Side-chain changes in a minibinder against YigI

The target is the medium/long-chain acyl-CoA thioesterase YigI from Bordetella.

Target sequence: MSRFEDNPFLHSLGATIESWGDGRVVIRMALQPSHLNRQGALQGGVVSALLDAACGYAGINPDHAERSNSVTISLAINFIGSVKSGYVLATGTVTGSGRKIYFSQATVTDPDGRVLASAQGSFKYGSPRVNTETPSD

Starting binder sequence: SNEEDEADKADIAQLIGFMREAVRKIHASDGAERANYVNMLAVMVSTLTMLAAELGDEESFGDLRQVVADAQQ

Folding the sequences together gives this model.
């Protein structure tokens, strides 16, 4: 499984990539106490972060010179169920792509495959920018 | 440039094709599946309207309005 080395927020959540490629990504996250709301259920903001990541990463390719990153334009989320323990999977798929933007959908599921939340989103491919001297090597 | 603007307009037109597919899915589904496609269409309308406005692309605005109208039938 790949870690989110270049995404400190997702890394701090304990999220990992199980699979990634061909317009699809599967992200896994084991539930931790810091993820839970006052009722002991996975907090909606964390679910939202996973949906955003799954939608976004589905459409980028780290080995592609021009399509290695993206930023979120829009994200619409439905919260359907809840979970208190174990892990979740966030699965993202590109549903349409153009030159500068793409659309994706994602679900967050429990280990039994029950859908806890779903999202539809749009994303803009980024260009390489002059940034700090932090080589990816 | 005019070449970049024409490429951007063509890109919007292609993406409107995905909106038409979403409309077909809405008409062919019901329940939660239909709701998902309605949300997909809403995201597409929002994003493509913004891009068409940035380009001053009146033709794409017309196409966008027609796709929304088709979804309501």
């Amino acid at each position: 499984m790949s870690r989110f080395e270049d995404n400190p927020f997702l890394h701090s959540l304990g999220a990992t990539i199980e699979s990634w490629g061909d317009g699809r990504v599967v992200i896994r996250m084991a539930l931790q106490p810091s993820h839970l709301n006052r009722q002991g259920a996975l907090q909606g903001g964390v679910v939202s972060a996973l949906l955003d990541a799954a939608c976004g990463y589905a459409g980028i390719n780290p080995d592609h010179a021009e399509r290695s990153n993206s930023v979120t334009i829009s994200l619409a989320i439905n919260f359907i169920g809840s979970v208190k323990s174990g892990y979740v999977l966030a699965t993202g798929t590109v549903t349409g792509s153009g030159r500068k933007i793409y659309f994706s959908q994602a679900t967050v599921t429990d280990p039994d495959g029950r859908v806890l939340a779903s999202a539809q989103g749009s994303f803009k491919y980024g260009s390489p920018r002059v940034n700090t001297e932090t080589p990816s090597d | 440039s005019n070449e970049e603007d024409e490429a951007d307009k063509a890109d919007i037109a292609q993406l409107i094709g995905f909106m038409r597919e979403a409309v077909r899915k809405i008409h062919a589904s019901d329940g939660a599946e239909r709701a998902n496609y309605v949300n997909m269409l809403a995201v597409m309308v929002s994003t493509l309207t913004m891009l068409a406005a940035e380009l001053g692309d009146e033709e794409s605005f017309g196409d966008l309005r027609q796709v929304v109208a088709d979804a309501q039938q």

All structures and shifts in binding described here come from computation, not experiment.

The first round makes the change Thr47Trp in binder helix 2, where threonine lies against target Ile73, Phe103 and Ser122 and hydrogen-bonds to that serine. Computed binding goes down sharply, and the starting binder remains the parent sequence. The variant cannot be placed reliably on the target, probably because the indole is too large for this site.

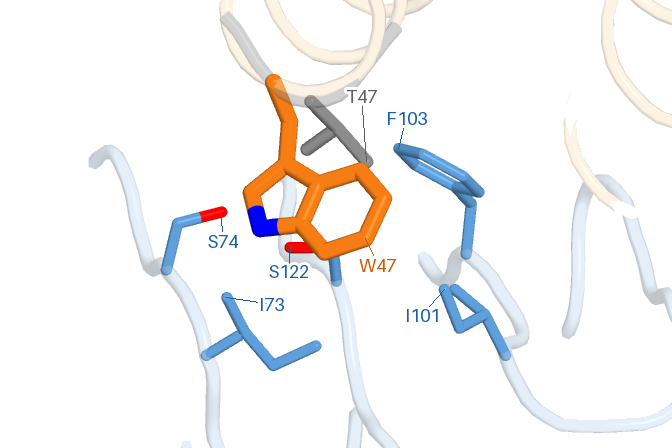
Thr47Trp, with the old side chain gray, the new one orange, and target residues, including Ile73, Phe103 and Ser122, blue. These views use one predicted model apiece and draw its polar contacts as dashes; the text follows the consensus of the predictions, so the two can differ.

Met44Phe/Leu48Trp replaces two helix 2 residues that both touch target Phe103. Predicted affinity decreases. Phe44 still meets that ring, but Trp48 finds no lasting partner, and binder Asp8 loses its salt bridge to target Arg99. The added bulk may shift the binder on the target's strands.

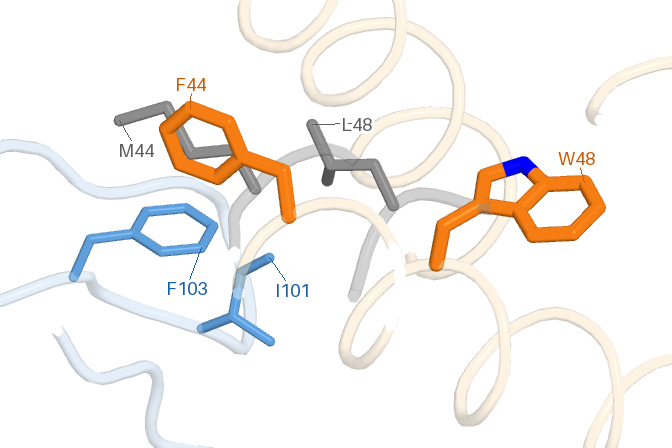
Met44Phe/Leu48Trp beside target Ile101 and Phe103.

Glu21Gln alters a helix 1 residue that has no stable contact with the target. Computed binding is essentially unchanged, and the parent sequence stays. The glutamine is equally unengaged, suggesting that this charge matters little.

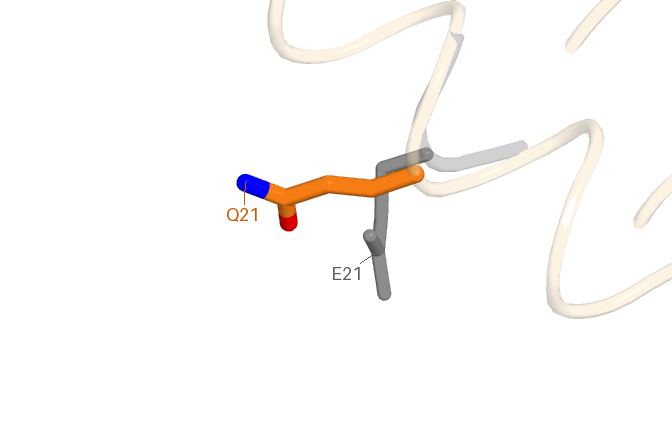
Glu21Gln, with no target residue near enough to draw.

In Thr47Phe/Leu51Ile, the binder gives up the threonine bonded to target Ser122 and a helix 2 leucine resting on target Ile101. By the model, it is far less likely to bind. No dependable bound arrangement emerges. A ring at position 47 is again a plausible obstacle, although Ile51 may contribute.

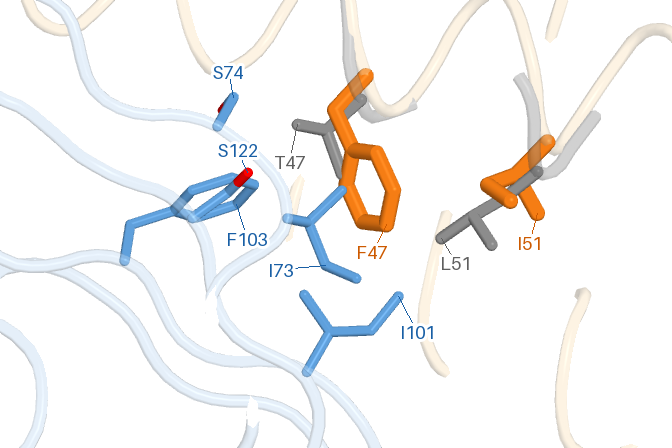
Thr47Phe/Leu51Ile among target Ile73, Ile101, Phe103 and Ser122.

Asp8Ala removes a helix 1 carboxylate that forms salt bridges with Arg99 and Lys100 in a target loop. The variant is predicted to bind worse. Alanine makes no persistent contact, and binder Leu51 also parts from target Ile101. The charge pairing probably helps hold the binder against this basic loop.

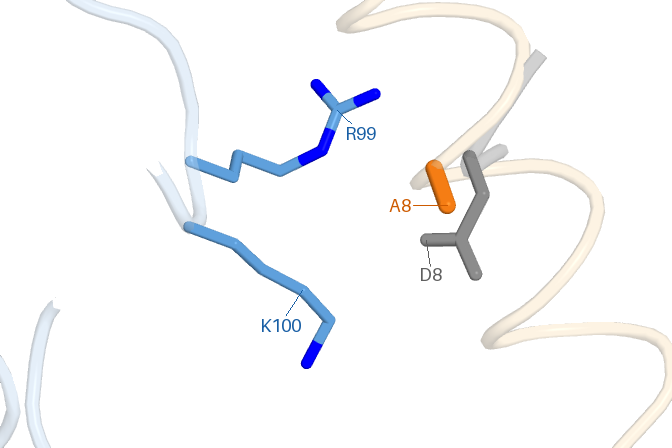
Asp8Ala opposite target Arg99 and Lys100.

The next round tries Asp11Ser/Leu48Glu. In helix 1, Asp11 touches target Gly98 and Arg99 and hydrogen-bonds to the latter's backbone, while Leu48 meets target Phe103. Predicted affinity decreases greatly, and the binder's position becomes uncertain. Putting a carboxylate against an aromatic surface is likely costly, and serine may hold the loop less well.

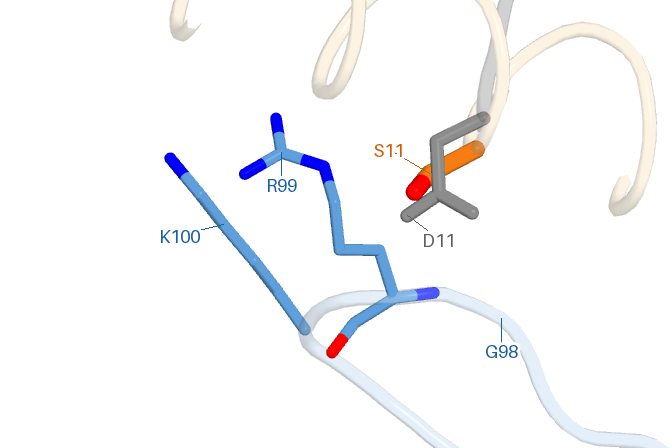
Asp11Ser near target Gly98, Arg99 and Lys100, with the variant overlaid on the earlier design's pose.

Asp11Glu/Phe18Tyr lengthens the same aspartate and adds a hydroxyl to a helix 1 ring lying over target Gly96 and Ser97. Computed binding goes up, and this variant becomes the parent sequence. Glu11 runs along target residues Gly98 to Ile101, hydrogen-bonding to the backbone of Arg99, Lys100 and Ile101, while Tyr18 touches only Gly96. The extra methylene plausibly brings the carboxylate within reach of more backbone amides, though neither change is tested alone.

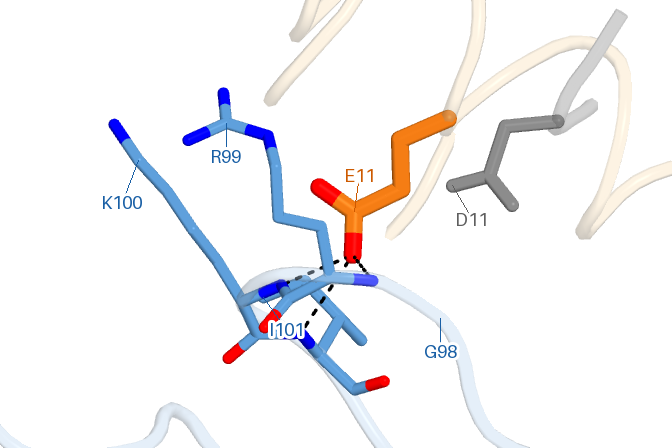
Asp11Glu with target Gly98, Arg99, Lys100 and Ile101.

Met40Ser/Thr47Tyr acts on helix 2, where Met40 contacts target Thr95 and Gln120, and Thr47 contacts target Ile73, Phe103 and Ser122. The pair is predicted to bind much worse. Ser40 keeps only Gln120. Tyr47 reaches target Ile73 and Ile101 but lacks the bond to Ser122, and binder Glu11 and Leu51 no longer pack against Ile101. The ring may wedge the surfaces apart.

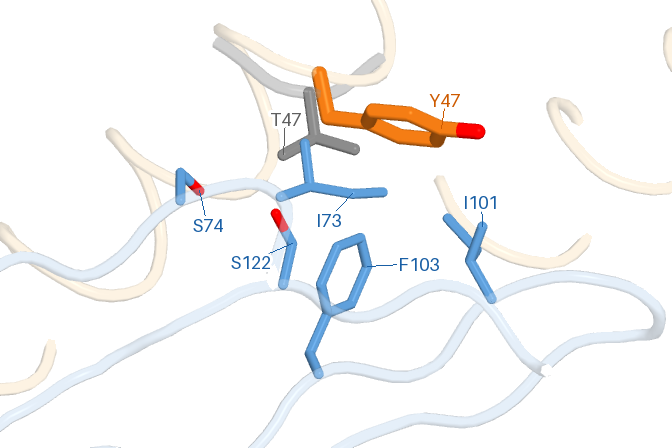
Thr47Tyr near target Ile73, Ile101, Phe103 and Ser122.

Glu4Asp/Asp70Glu shortens a helix 1 acid paired with target Lys100 and lengthens a helix 3 acid with no regular target partner. Predicted affinity holds level, and neither change is kept. Asp4 only grazes target Arg99, and Glu70 remains uninvolved. The salt bridge from position 4 thus seems dispensable, at least while the negative charge stays.

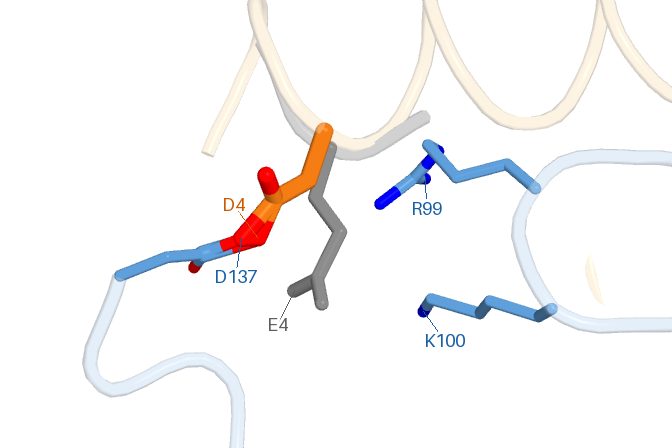
Glu4Asp with target Arg99, Lys100 and Asp137.

Thr47Arg puts a long, charged side chain in place of the threonine that bonds to target Ser122. Computed binding goes down steeply. Arginine touches target Ile73, Ile101, Phe103 and Ser122, yet the hydrogen bond is gone, as is the packing of binder Glu11 and Leu51 against Ile101. As with the aromatic replacements, size is the likely problem.

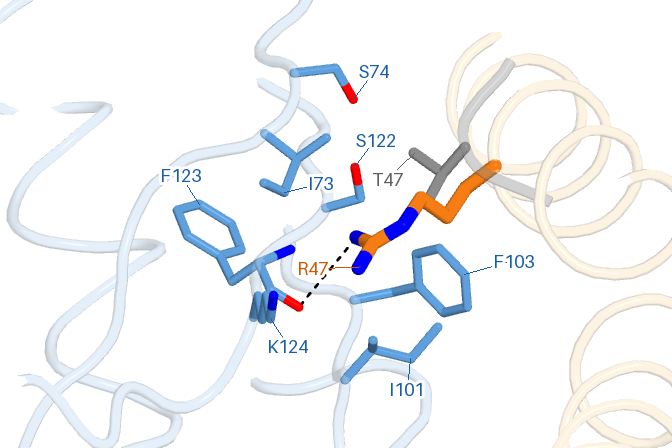
Thr47Arg amid target Ile73, Ile101, Phe103, Ser122 and Lys124.

Tyr18Phe/Leu51Asp alters the binder residues resting on target Gly96 and Ile101, respectively. The model makes this variant much less likely to bind. Phe18 covers target Thr95 and Gly96, but Asp51 scarcely reaches Ile101, and binder Glu11 stops packing there too. Since the ring stays engaged, the likelier cause is an acid facing a hydrophobic side chain.

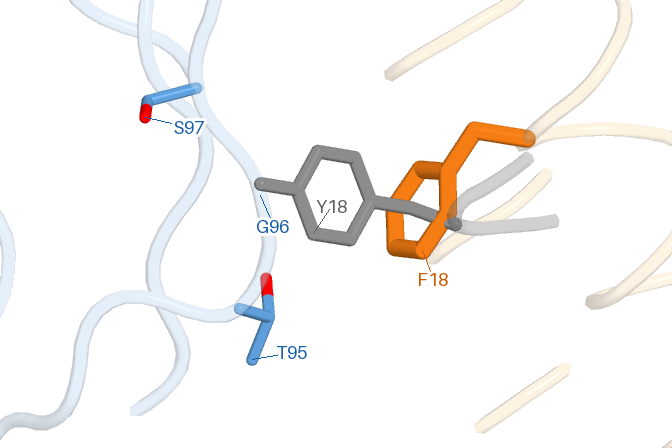
Tyr18Phe over target Thr95, Gly96 and Ser97.

Glu11Ile/Val43Thr replaces the glutamate bonded to the target loop and a helix 2 valine lying on target Gln120, Gly121 and Ser122. There is a large decrease in predicted affinity, and the model settles on no trustworthy complex. Isoleucine's side chain cannot accept hydrogen bonds, and threonine brings a hydroxyl into a packed spot; either could be responsible.

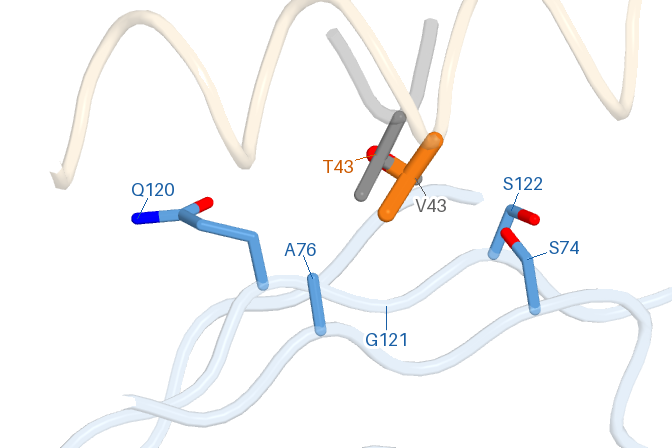
Val43Thr facing target Gln120, Gly121 and Ser122.

Met40Gln exchanges the methionine touching target Thr95 and Gln120 for a polar residue of similar length. The variant is predicted to bind better and takes over as the parent sequence. Gln40 both lies against and hydrogen-bonds to Gln120, and binder Asn36 gains a bond to the same residue. This part of the target appears to reward an amide partner.

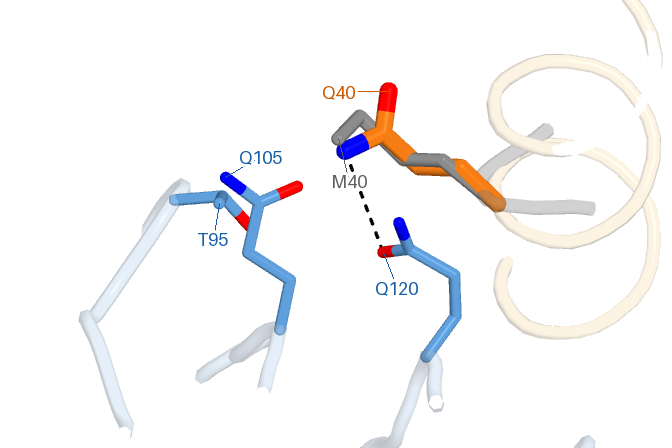
Met40Gln beside target Thr95, Gln105 and Gln120.

Glu4Trp replaces an acid that, in this parent sequence, pairs with target Arg99 and Lys100. Computed binding goes down. Tryptophan settles on target Ile101, while binder Glu11 and Leu51 lose their packing there. The new hydrophobic contact apparently fails to repay the lost charge and the disturbed packing.

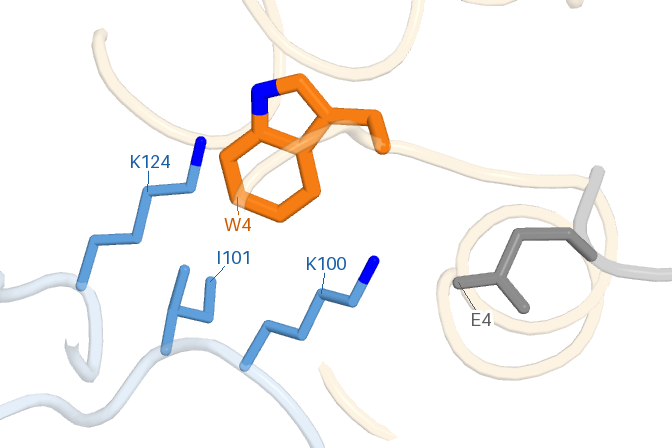
Glu4Trp near target Lys100, Ile101 and Lys124, with the old binder overlaid on the new pose.

In Met19Ala/Asn39Gln, the helix 1 methionine has no sustained target contact, and the helix 2 asparagine only brushes target Asn78 and Gln120. Predicted affinity increases, so both changes enter the parent sequence. Gln39 packs against target Ala76 and Gln120, although binder Val43 loses touch with target Ser122. Glutamine's longer reach may explain the gain, but Ala19, still outside the interface, could act indirectly.

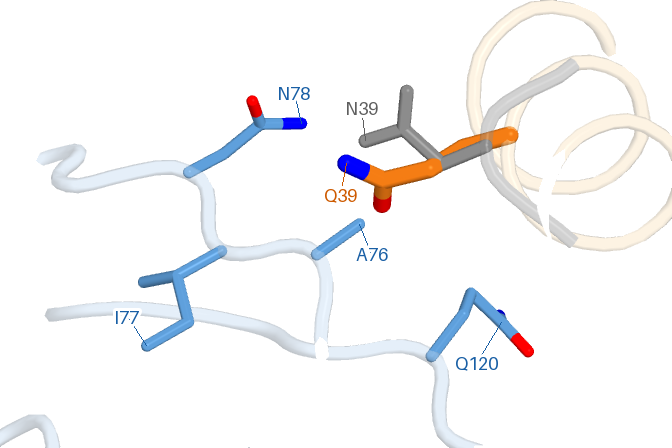
Asn39Gln alongside target Ala76, Asn78 and Gln120.

Asn36Met/Met44Gln concerns helix 2 residues that hydrogen-bond to target Gln120 and lean on target Phe103, respectively. Computed binding stays about the same, and the pair is not adopted. Met36 makes only glancing contact, while Gln44 still meets Phe103. New hydrogen bonds, from binder Tyr18 to the target Ser97 backbone and from binder Gln40 to target Gln105, may offset the one lost.

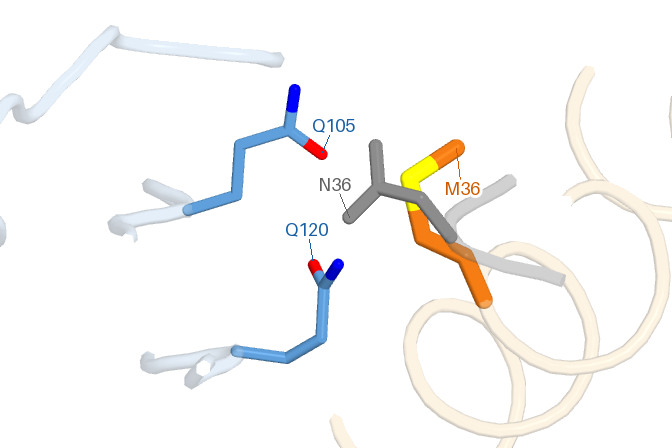
Asn36Met near target Gln105 and Gln120.

Tyr18Leu removes the binder ring that now covers target Gly96 and Ser97. The variant is predicted to bind about as well, and tyrosine is retained. Leucine keeps the Gly96 contact, which suggests that this patch does not require an aromatic partner.

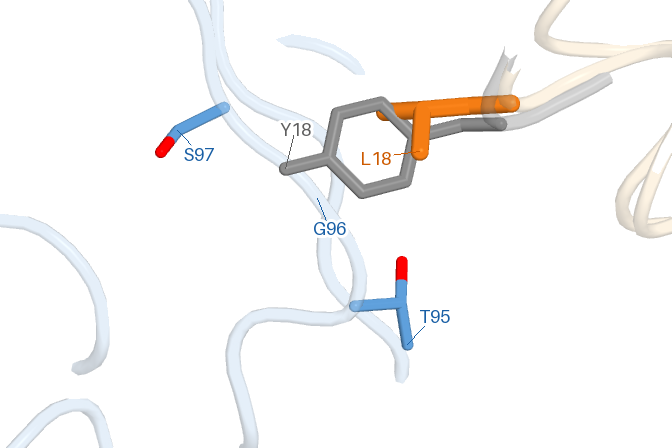
Tyr18Leu above target Thr95, Gly96 and Ser97.

Glu4Lys/Glu11Ser replaces the binder acid paired with target Lys100 and the one bonded to the loop backbone. By the model, binding becomes less likely. Lys4 brings a positive charge close to Lys100, and Ser11 bonds only to the backbone of target Arg99. Repulsion and shorter reach probably both contribute.

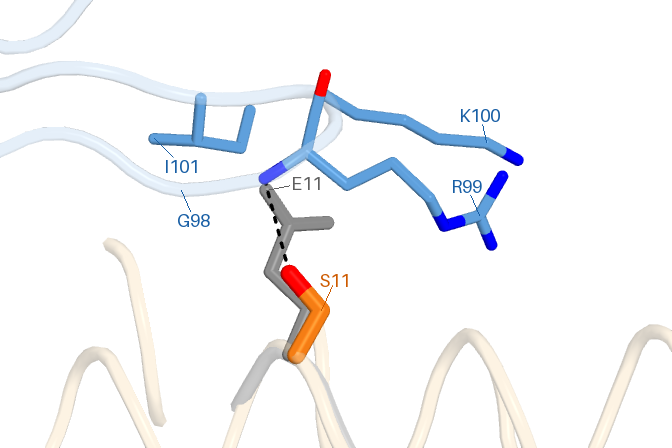
Glu11Ser next to target Gly98, Arg99, Lys100 and Ile101.

Glu4Val/Glu11Phe swaps the same loop-binding acids for hydrophobic residues. Predicted affinity decreases by a wide margin. Val4 has no consistent contact, Phe11 rests on target Arg99 and Lys100 without hydrogen bonds, and binder Gln14 loses its bond to the target Ser97 backbone. Packing alone seems a poor substitute for polar recognition of this loop.

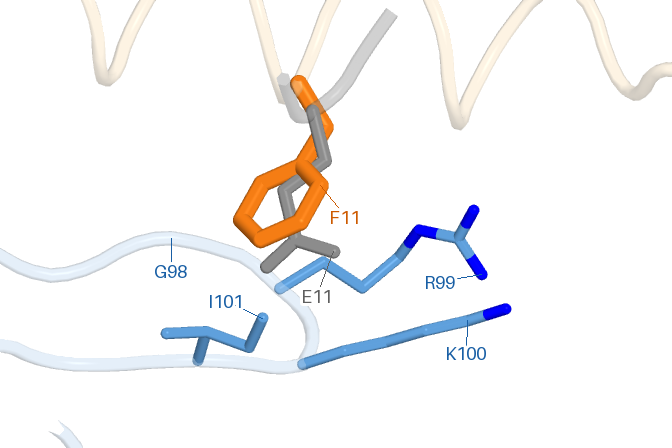
Glu11Phe against target Gly98, Arg99, Lys100 and Ile101.

The best design overall carries Asp11Glu/Phe18Tyr/Met19Ala/Asn39Gln/Met40Gln. It is predicted to bind far better than the starting binder, and its interface is modelled with confidence.

Final binder sequence: SNEEDEADKAEIAQLIGYAREAVRKIHASDGAERANYVQQLAVMVSTLTMLAAELGDEESFGDLRQVVADAQQ

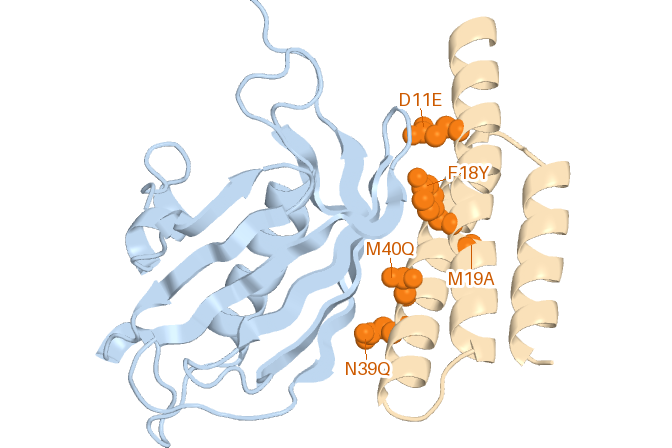
The final complex, with the target pale blue, the binder pale orange, and side chains that differ from the start as orange spheres.

The predictions favor a binder whose first helix presents acids to the target's basic loop. Binder Asp8 pairs with target Arg99 and Lys100, Glu11 bonds to the backbone from Arg99 to Ile101, and position 4 accepts either acid. Binder Gln14 bonds to the target Ser97 backbone, while tyrosine and leucine at position 18 serve about equally over target Gly96.

On the target's strands, the favored designs cover Ile101 and Phe103 with binder Leu15, Met44, Leu48 and Leu51, although glutamine at position 44 appears tolerable. They keep compact residues at binder positions 43 and 47, with valine over target Gly121 and threonine hydrogen-bonded to target Ser122. Around target Gln120, they place the amides of binder Gln39 and Gln40, with Asn36 apparently optional. The predictions argue against large side chains at position 47 and against removing the loop-facing acids. On the less direct evidence of paired changes, they also disfavor acids at positions 48 and 51 and added aromatic bulk at positions 44 and 48.